Designing a minibinder for a bacterial RidA family protein

The target is a bacterial RidA family protein: MSLKAPLTHPRQHIFSGSSYEEQAGYARAVVVKDQIFVSGTVGIDFKTGKLPESAKEQAEVALNTIESALVKADSGLQDVVRVRVFIPDPEDVASVSSVLKARLGFTRPANTTVCTALAVSGCLVEIEAEALRGSGIPNP

The starting binder is a 68-residue minibinder: VKLTNEEIYRILRRKLKAKYRRLKREGASEDELEEVRVFIRTVEYKWEDGGKFSPFMIRQLMAFANSR

Structure prediction before any mutation:
Amino acid sequence: MSLKAPLTHPRQHIFSGSSYEEQAGYARAVVVKDQIFVSGTVGIDFKTGKLPESAKEQAEVALNTIESALVKADSGLQDVVRVRVFIPDPEDVASVSSVLKARLGFTRPANTTVCTALAVSGCLVEIEAEALRGSGIPNP
Amino acid sequence: VKLTNEEIYRILRRKLKAKYRRLKREGASEDELEEVRVFIRTVEYKWEDGGKFSPFMIRQLMAFANSR
């Protein structure tokens, strides 16, 4: 460690191929040191442009997109420490929650789930995640 | 002796899949099995994304692969 160097806070920006990232000027994830901030992610498969019909399937797609971004940041779903989940229809909460339990339940992340309208037409779920790289390392 | 990225990929994939099969045989919970699947997917995604494993990733992945 050099105490003479200016403090730098380099950012790594990760993109998923979503046109929304370009249009609205944001990244899929921003990495600073060991912290990874993953943007709110909807259930559109950005490789195909397809939006599944059910909230359950959309949640799976959103988590796949989040997972891919985390891996590009030398991390993975095991490092997720917080999620925020936004669901327009309260009747979809149980099915979305079952997906989160199946995919992230082993990590026990902090969770906020609320019902609210989403910015993108047809989307039934949006998931925001925060990860701490290395926080999911097995017991040292 | 340094391992190539391809060698690292093959070793990690083999160890993690063996861990998965062992845990499944031993009746591990679905949470324990999903954890292994997450690490397998991490290895596969990293390979698909150019296959460059950082020293940090190698240590993390090998520590998990070698744990009980």

All structures here are predicted, and every verdict on binding is computed from them rather than measured.

The first design combines the binder substitutions E35F and S54D, and is expected to reduce affinity sharply. Originally, E35 lies against target F106 and S54 hydrogen-bonds to target D74. The variant has no reliably modelled pose. Placing one carboxylate beside another at D74 could be costly, but the paired changes cannot be separated.

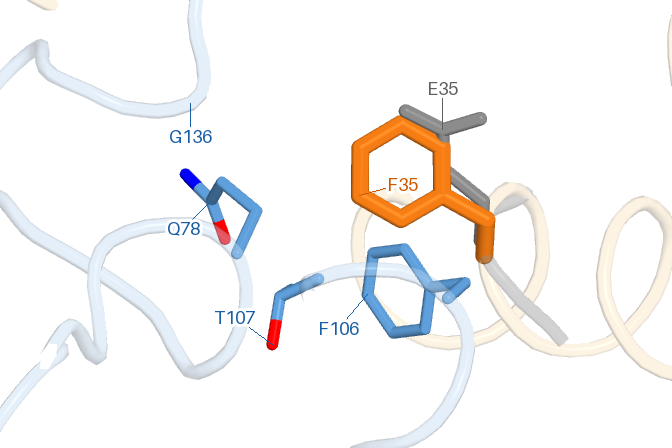
E35F, laid onto the earlier pose near target Q78, F106, T107 and G136, with the old side chain gray, the new one orange and target residues blue. Only one of the repeated predictions is pictured each time, with dashes for its possible hydrogen bonds; a bond that most other predictions lack is treated as absent in the text.

R41I with M57L is also expected to reduce affinity greatly. Isoleucine in the binder's second helix still touches target E67 but cannot form arginine's salt bridge, while leucine in the third helix keeps methionine's contact with target D74. Binder D49 and F64 also lose their contacts. The missing charge pair is a plausible contributor.

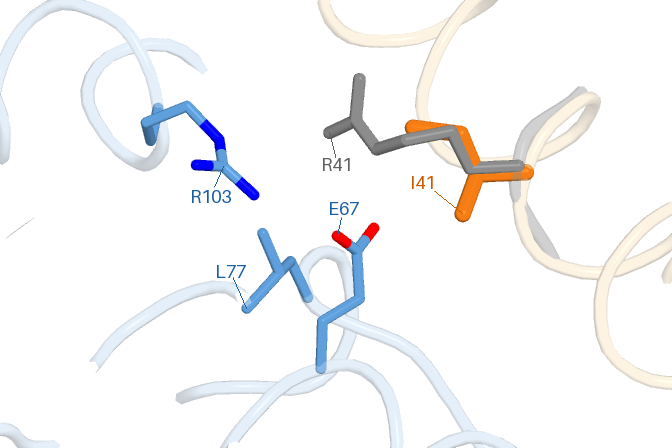
R41I beside target E67, L77 and R103.

Y45L is expected to enhance affinity. Leucine meets target E67 and V71 just as tyrosine does, and binder D49 gains a salt bridge with target K72. The smaller side chain may let the second helix settle more closely against the target. This design becomes the running best.

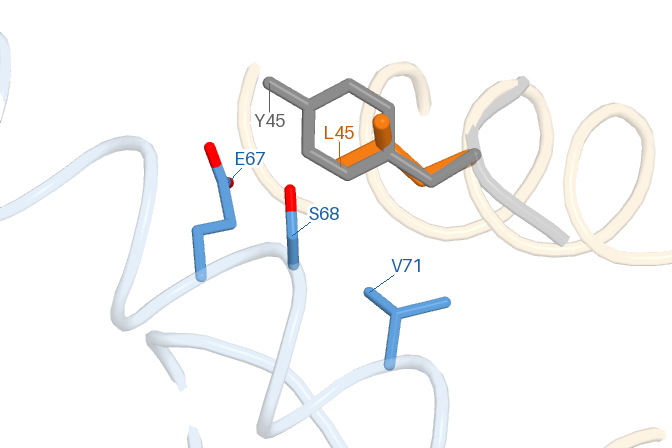
Y45L beside target E67, S68 and V71.

With K46H, a large reduction in affinity is expected. Lysine rests against target V71, hydrogen-bonds to its backbone and forms a salt bridge with target D74. Histidine is shorter and mostly uncharged, so it probably cannot do these jobs together, and no dependable pose emerges.

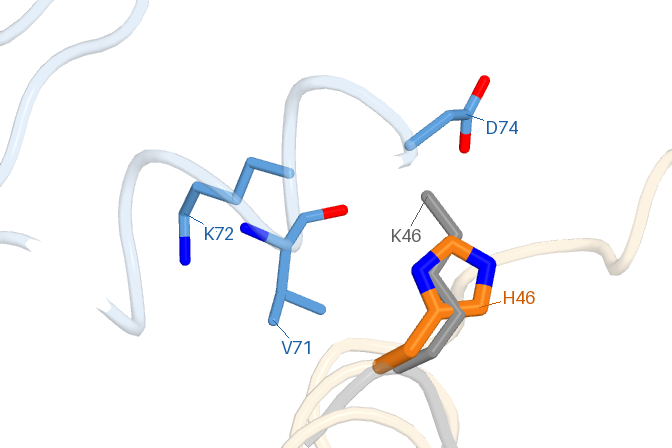
K46H, laid onto the earlier pose near target V71, K72 and D74.

D31N is expected to leave affinity about the same. Both side chains touch target F106, suggesting that the charge matters little here. The running best keeps D31.

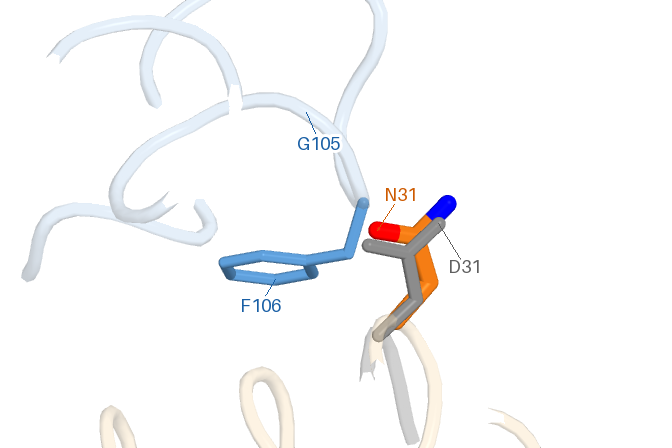
D31N beside target G105 and F106.

The next design, Q60Y, is expected to reduce affinity severely. In the running best, glutamine hydrogen-bonds to target D79 and touches I137. Tyrosine instead lies against target E67 and V71, and binder D31, E34 and V38 lose contacts around target F106 and L77. The binder appears to have shifted, perhaps because the ring does not fit the original site.

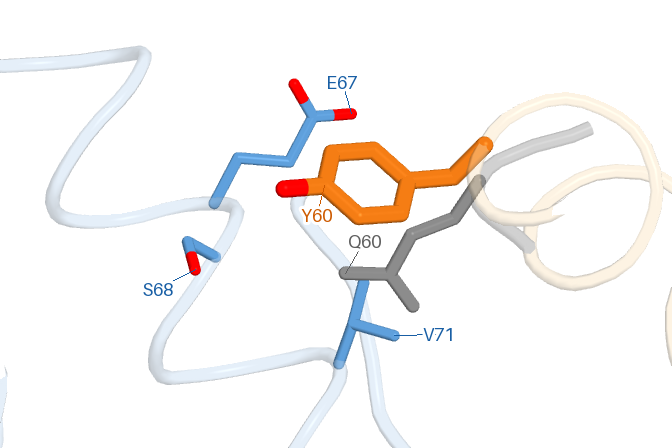
Q60Y near target E67, S68 and V71, with the old binder laid onto the new pose.

Together, T42R and K46W are expected to reduce affinity steeply. Both original residues touch target V71, and with bulkier replacements the binder cannot be placed with confidence. Losing the lysine again may be explanation enough, so arginine's effect remains unknown.

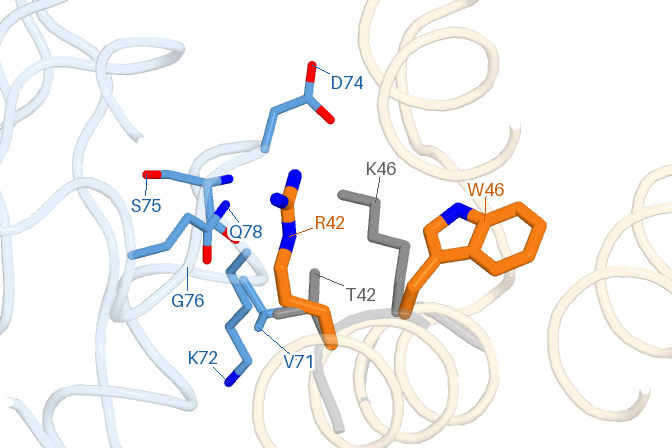
T42R and K46W near target V71, K72, D74 and Q78.

For E35R with F64Y, the expectation is enhanced affinity. Where glutamate only touches target F106, arginine also reaches P138 and hydrogen-bonds to the backbone of F106 and G136. Its long side chain ends in hydrogen-bond donors, a natural match for loop carbonyls. Tyrosine keeps phenylalanine's contact with target P138 and adds I137, while binder T42 trades target V71 for a hydrogen bond to Q78. Either substitution could be responsible, and both join Y45L in the running best.

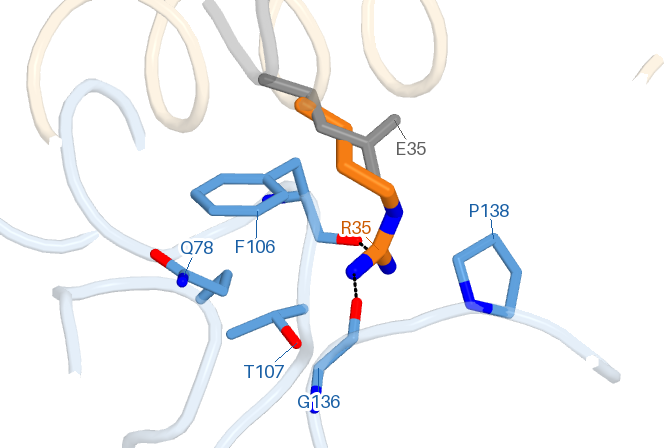
E35R near target Q78, F106, T107, G136 and P138.

K46F with M57H is expected to reduce affinity drastically. Both original residues contact target D74, and the variant yields no trustworthy pose. Phenylalanine can supply neither lysine's salt bridge nor its hydrogen bond, although M57H may also contribute.

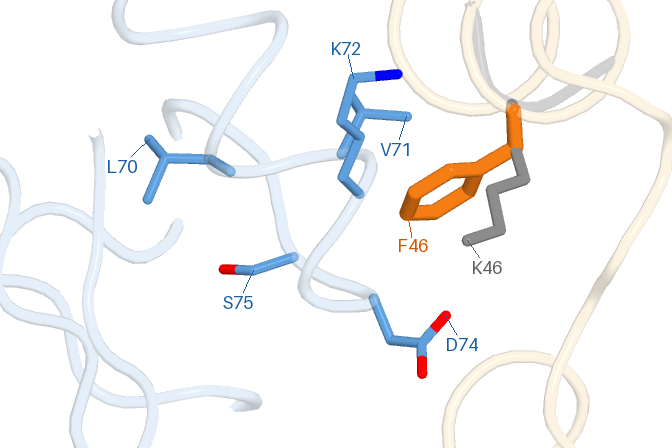
K46F, laid onto the earlier pose near target V71, K72 and D74.

Reduced affinity is expected from V38R with Q60I. Arginine retains valine's contacts with target L77 and F106, adds Q78 and forms a salt bridge with E67, but sits near the positive R103. Binder R41 loses its own bridge to E67, so the new charge seems merely to displace an existing one. Isoleucine touches target G134 and I137 as glutamine does, leaving its share unclear.

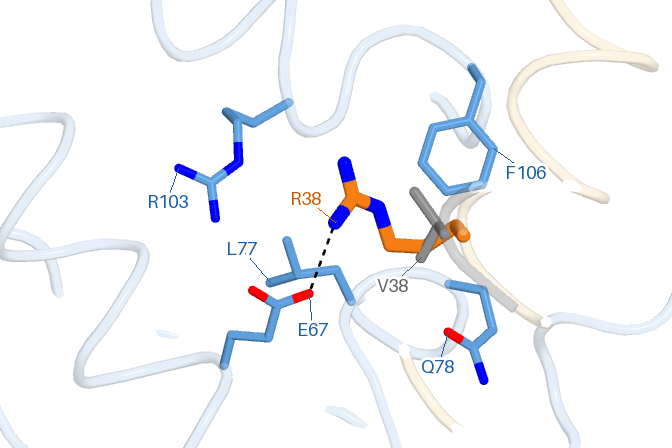
V38R among target E67, L77, Q78, R103 and F106.

F56Y is expected to make little difference to affinity. Phenylalanine lies against target R133 and G134, while tyrosine touches R133 and hydrogen-bonds to the backbone of both. Such bonds may only repay the cost of displacing water. The substitution is not kept.

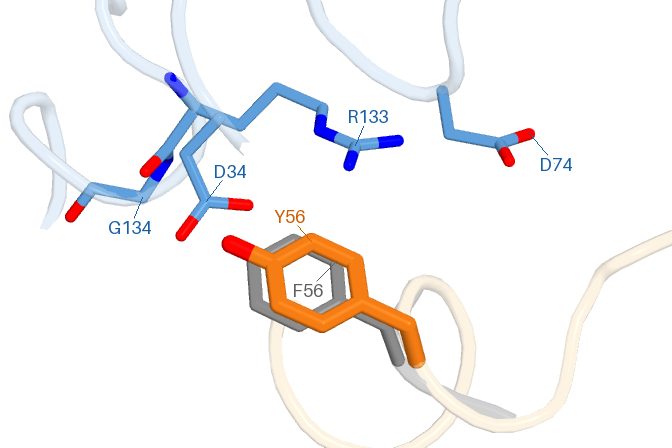
F56Y near target D74, R133 and G134.

With F39M, expected affinity is essentially unchanged. Methionine covers target Q78 and I137 as phenylalanine does, although binder V38 loses target L77 and binder T42 loses its hydrogen bond. A ring seems unnecessary here, but the running best stands.

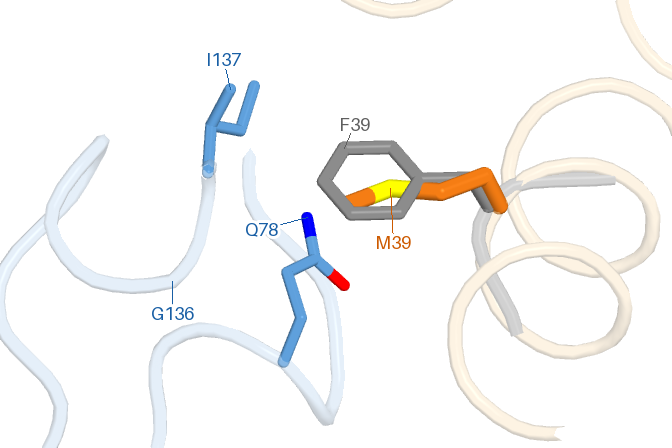
F39M beside target Q78, G136 and I137.

F39Y is likewise expected to hold affinity level. Tyrosine keeps target Q78 and gains a hydrogen bond to the G136 backbone, but both it and binder Y64 lose contact with target I137. These changes may cancel, and F39 stays.

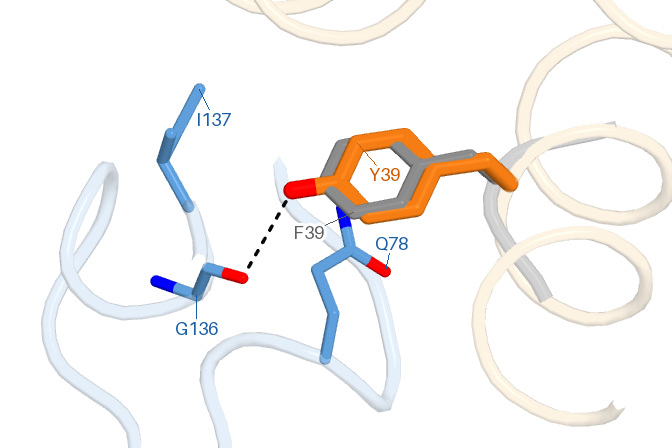
F39Y beside target Q78, G136 and I137.

The pairing of R35Y and L45V is expected to reduce affinity. Tyrosine touches target Q78 and F106 and preserves the hydrogen bond to G136, but gives up arginine's bond to the F106 backbone and its contact with P138. Binder E34 and V38 also leave target F106. Valine still meets target E67 and V71, though with less side chain to offer. Either substitution could explain the decline.

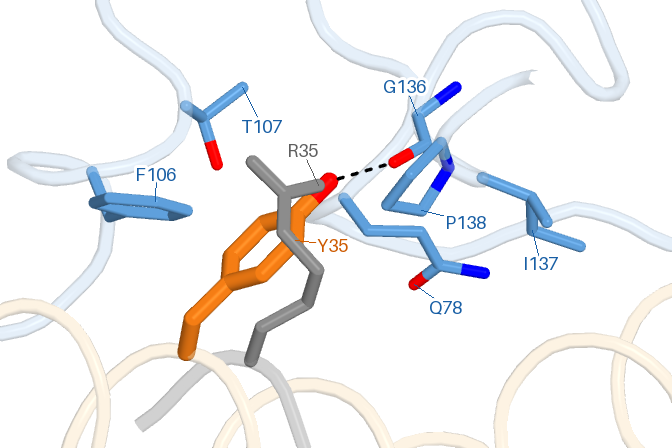
R35Y near target Q78, F106, G136 and P138.

K46Y with F56Y is expected to reduce affinity markedly. Y46 keeps the contact and backbone hydrogen bond with target V71, but replaces the salt bridge to D74 with a neutral hydrogen bond. Binder D49 also loses its bridge to target K72, while Y56 still touches target R133. Since F56Y alone changes little, the loss of lysine is the likely cause.

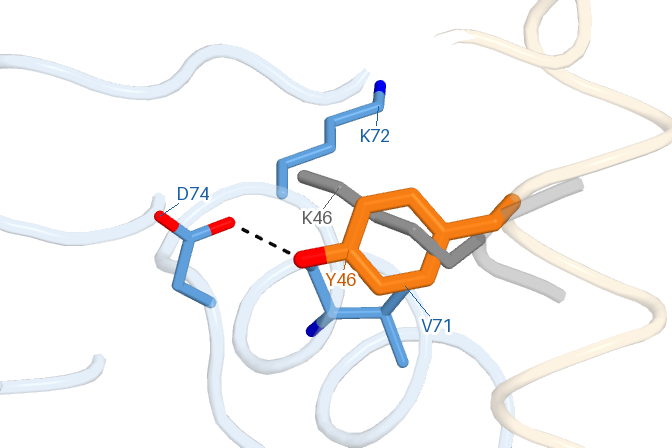
K46Y beside target V71, K72 and D74.

No appreciable change in affinity is expected from D31Y. The ring extends the contact from target F106 to K101 and G105, but binder R35 and T42 lose hydrogen bonds to target G136 and Q78, respectively. Covering more surface brings no evident net benefit, and D31 remains.

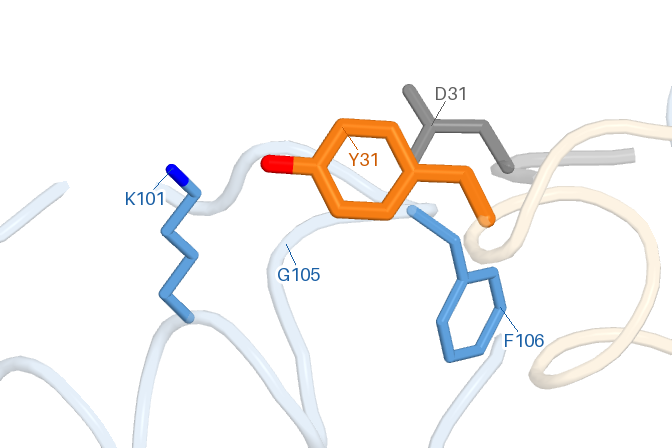
D31Y beside target K101, G105 and F106.

V38L with L45I is expected to reduce affinity by a wide margin. L38 adds target Q78 to valine's contacts, and I45 still meets target E67 and V71. However, binder R35 and T42 lose hydrogen bonds and D49 loses its salt bridge. The new side chains' own contacts do not explain the drop, but their altered shapes may shift the helix.

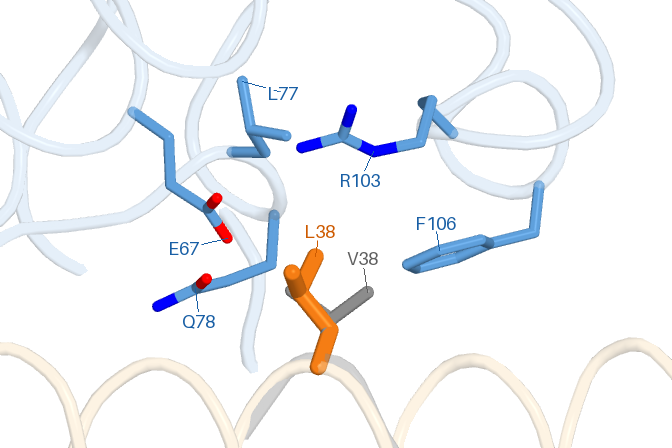
V38L among target E67, L77, Q78, R103 and F106.

F56I with Q60N is expected to enhance affinity. These smaller side chains keep their contacts with target R133 and I137, respectively, and both release G134. In the second helix, binder R35 gains a hydrogen bond to target T107, V38 reaches target Q78 and F39 reaches target G136. Trimming the third helix may let its neighbour seat better, though neither substitution can be credited alone. Both enter the running best.

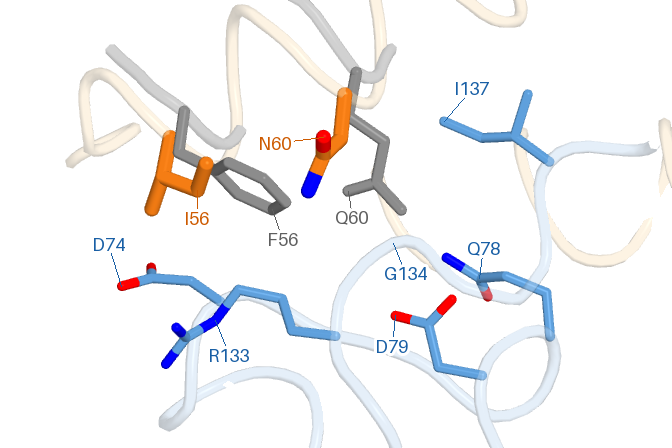
F56I and Q60N near target D79, R133, G134 and I137.

This is the best design overall. It carries E35R, Y45L, F56I, Q60N and F64Y, has a confidently modelled interface, and is expected to enhance affinity greatly over the starting binder.

Its sequence is: VKLTNEEIYRILRRKLKAKYRRLKREGASEDELERVRVFIRTVELKWEDGGKFSPIMIRNLMAYANSR

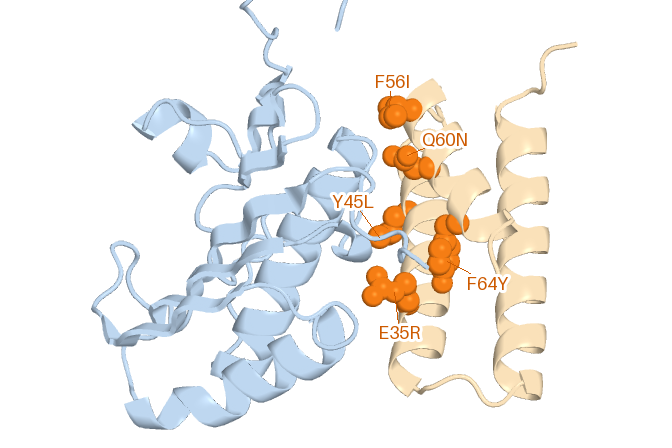
The final complex, with the target pale blue, the binder pale orange and side chains that differ from the start as orange spheres.

The predictions favor a binder whose second helix carries the interface through well-placed charges and modest hydrophobic side chains. The clearest preference is for binder K46, which ties target V71 to D74, since every design replacing it suffers a large predicted loss. The favored designs also pair binder R41 with target E67 and D49 with target K72, and keep S54 and M57 against target D74. Leucine is preferred to tyrosine at binder position 45, over target V71, and valine remains the supported choice at 38, beside target L77 and F106.

Against the target's loops, the predictions favor binder R35, which can hydrogen-bond to the backbone, together with Y64 at target I137 and P138, and the compact I56 and N60. Each of these comes from a paired change, so its individual worth is uncertain. Binder positions 31 and 39 tolerate the alternatives tried, as does 56 with tyrosine.

The predictions argue against rings at binder position 46 and tyrosine at 60. With less certainty, they also discourage aspartate at 54, isoleucine at 41, an aromatic residue at 35, larger residues at 38, and valine or isoleucine at 45. An added contact appears to be worth little if it disturbs the salt bridges and hydrogen bonds already in place.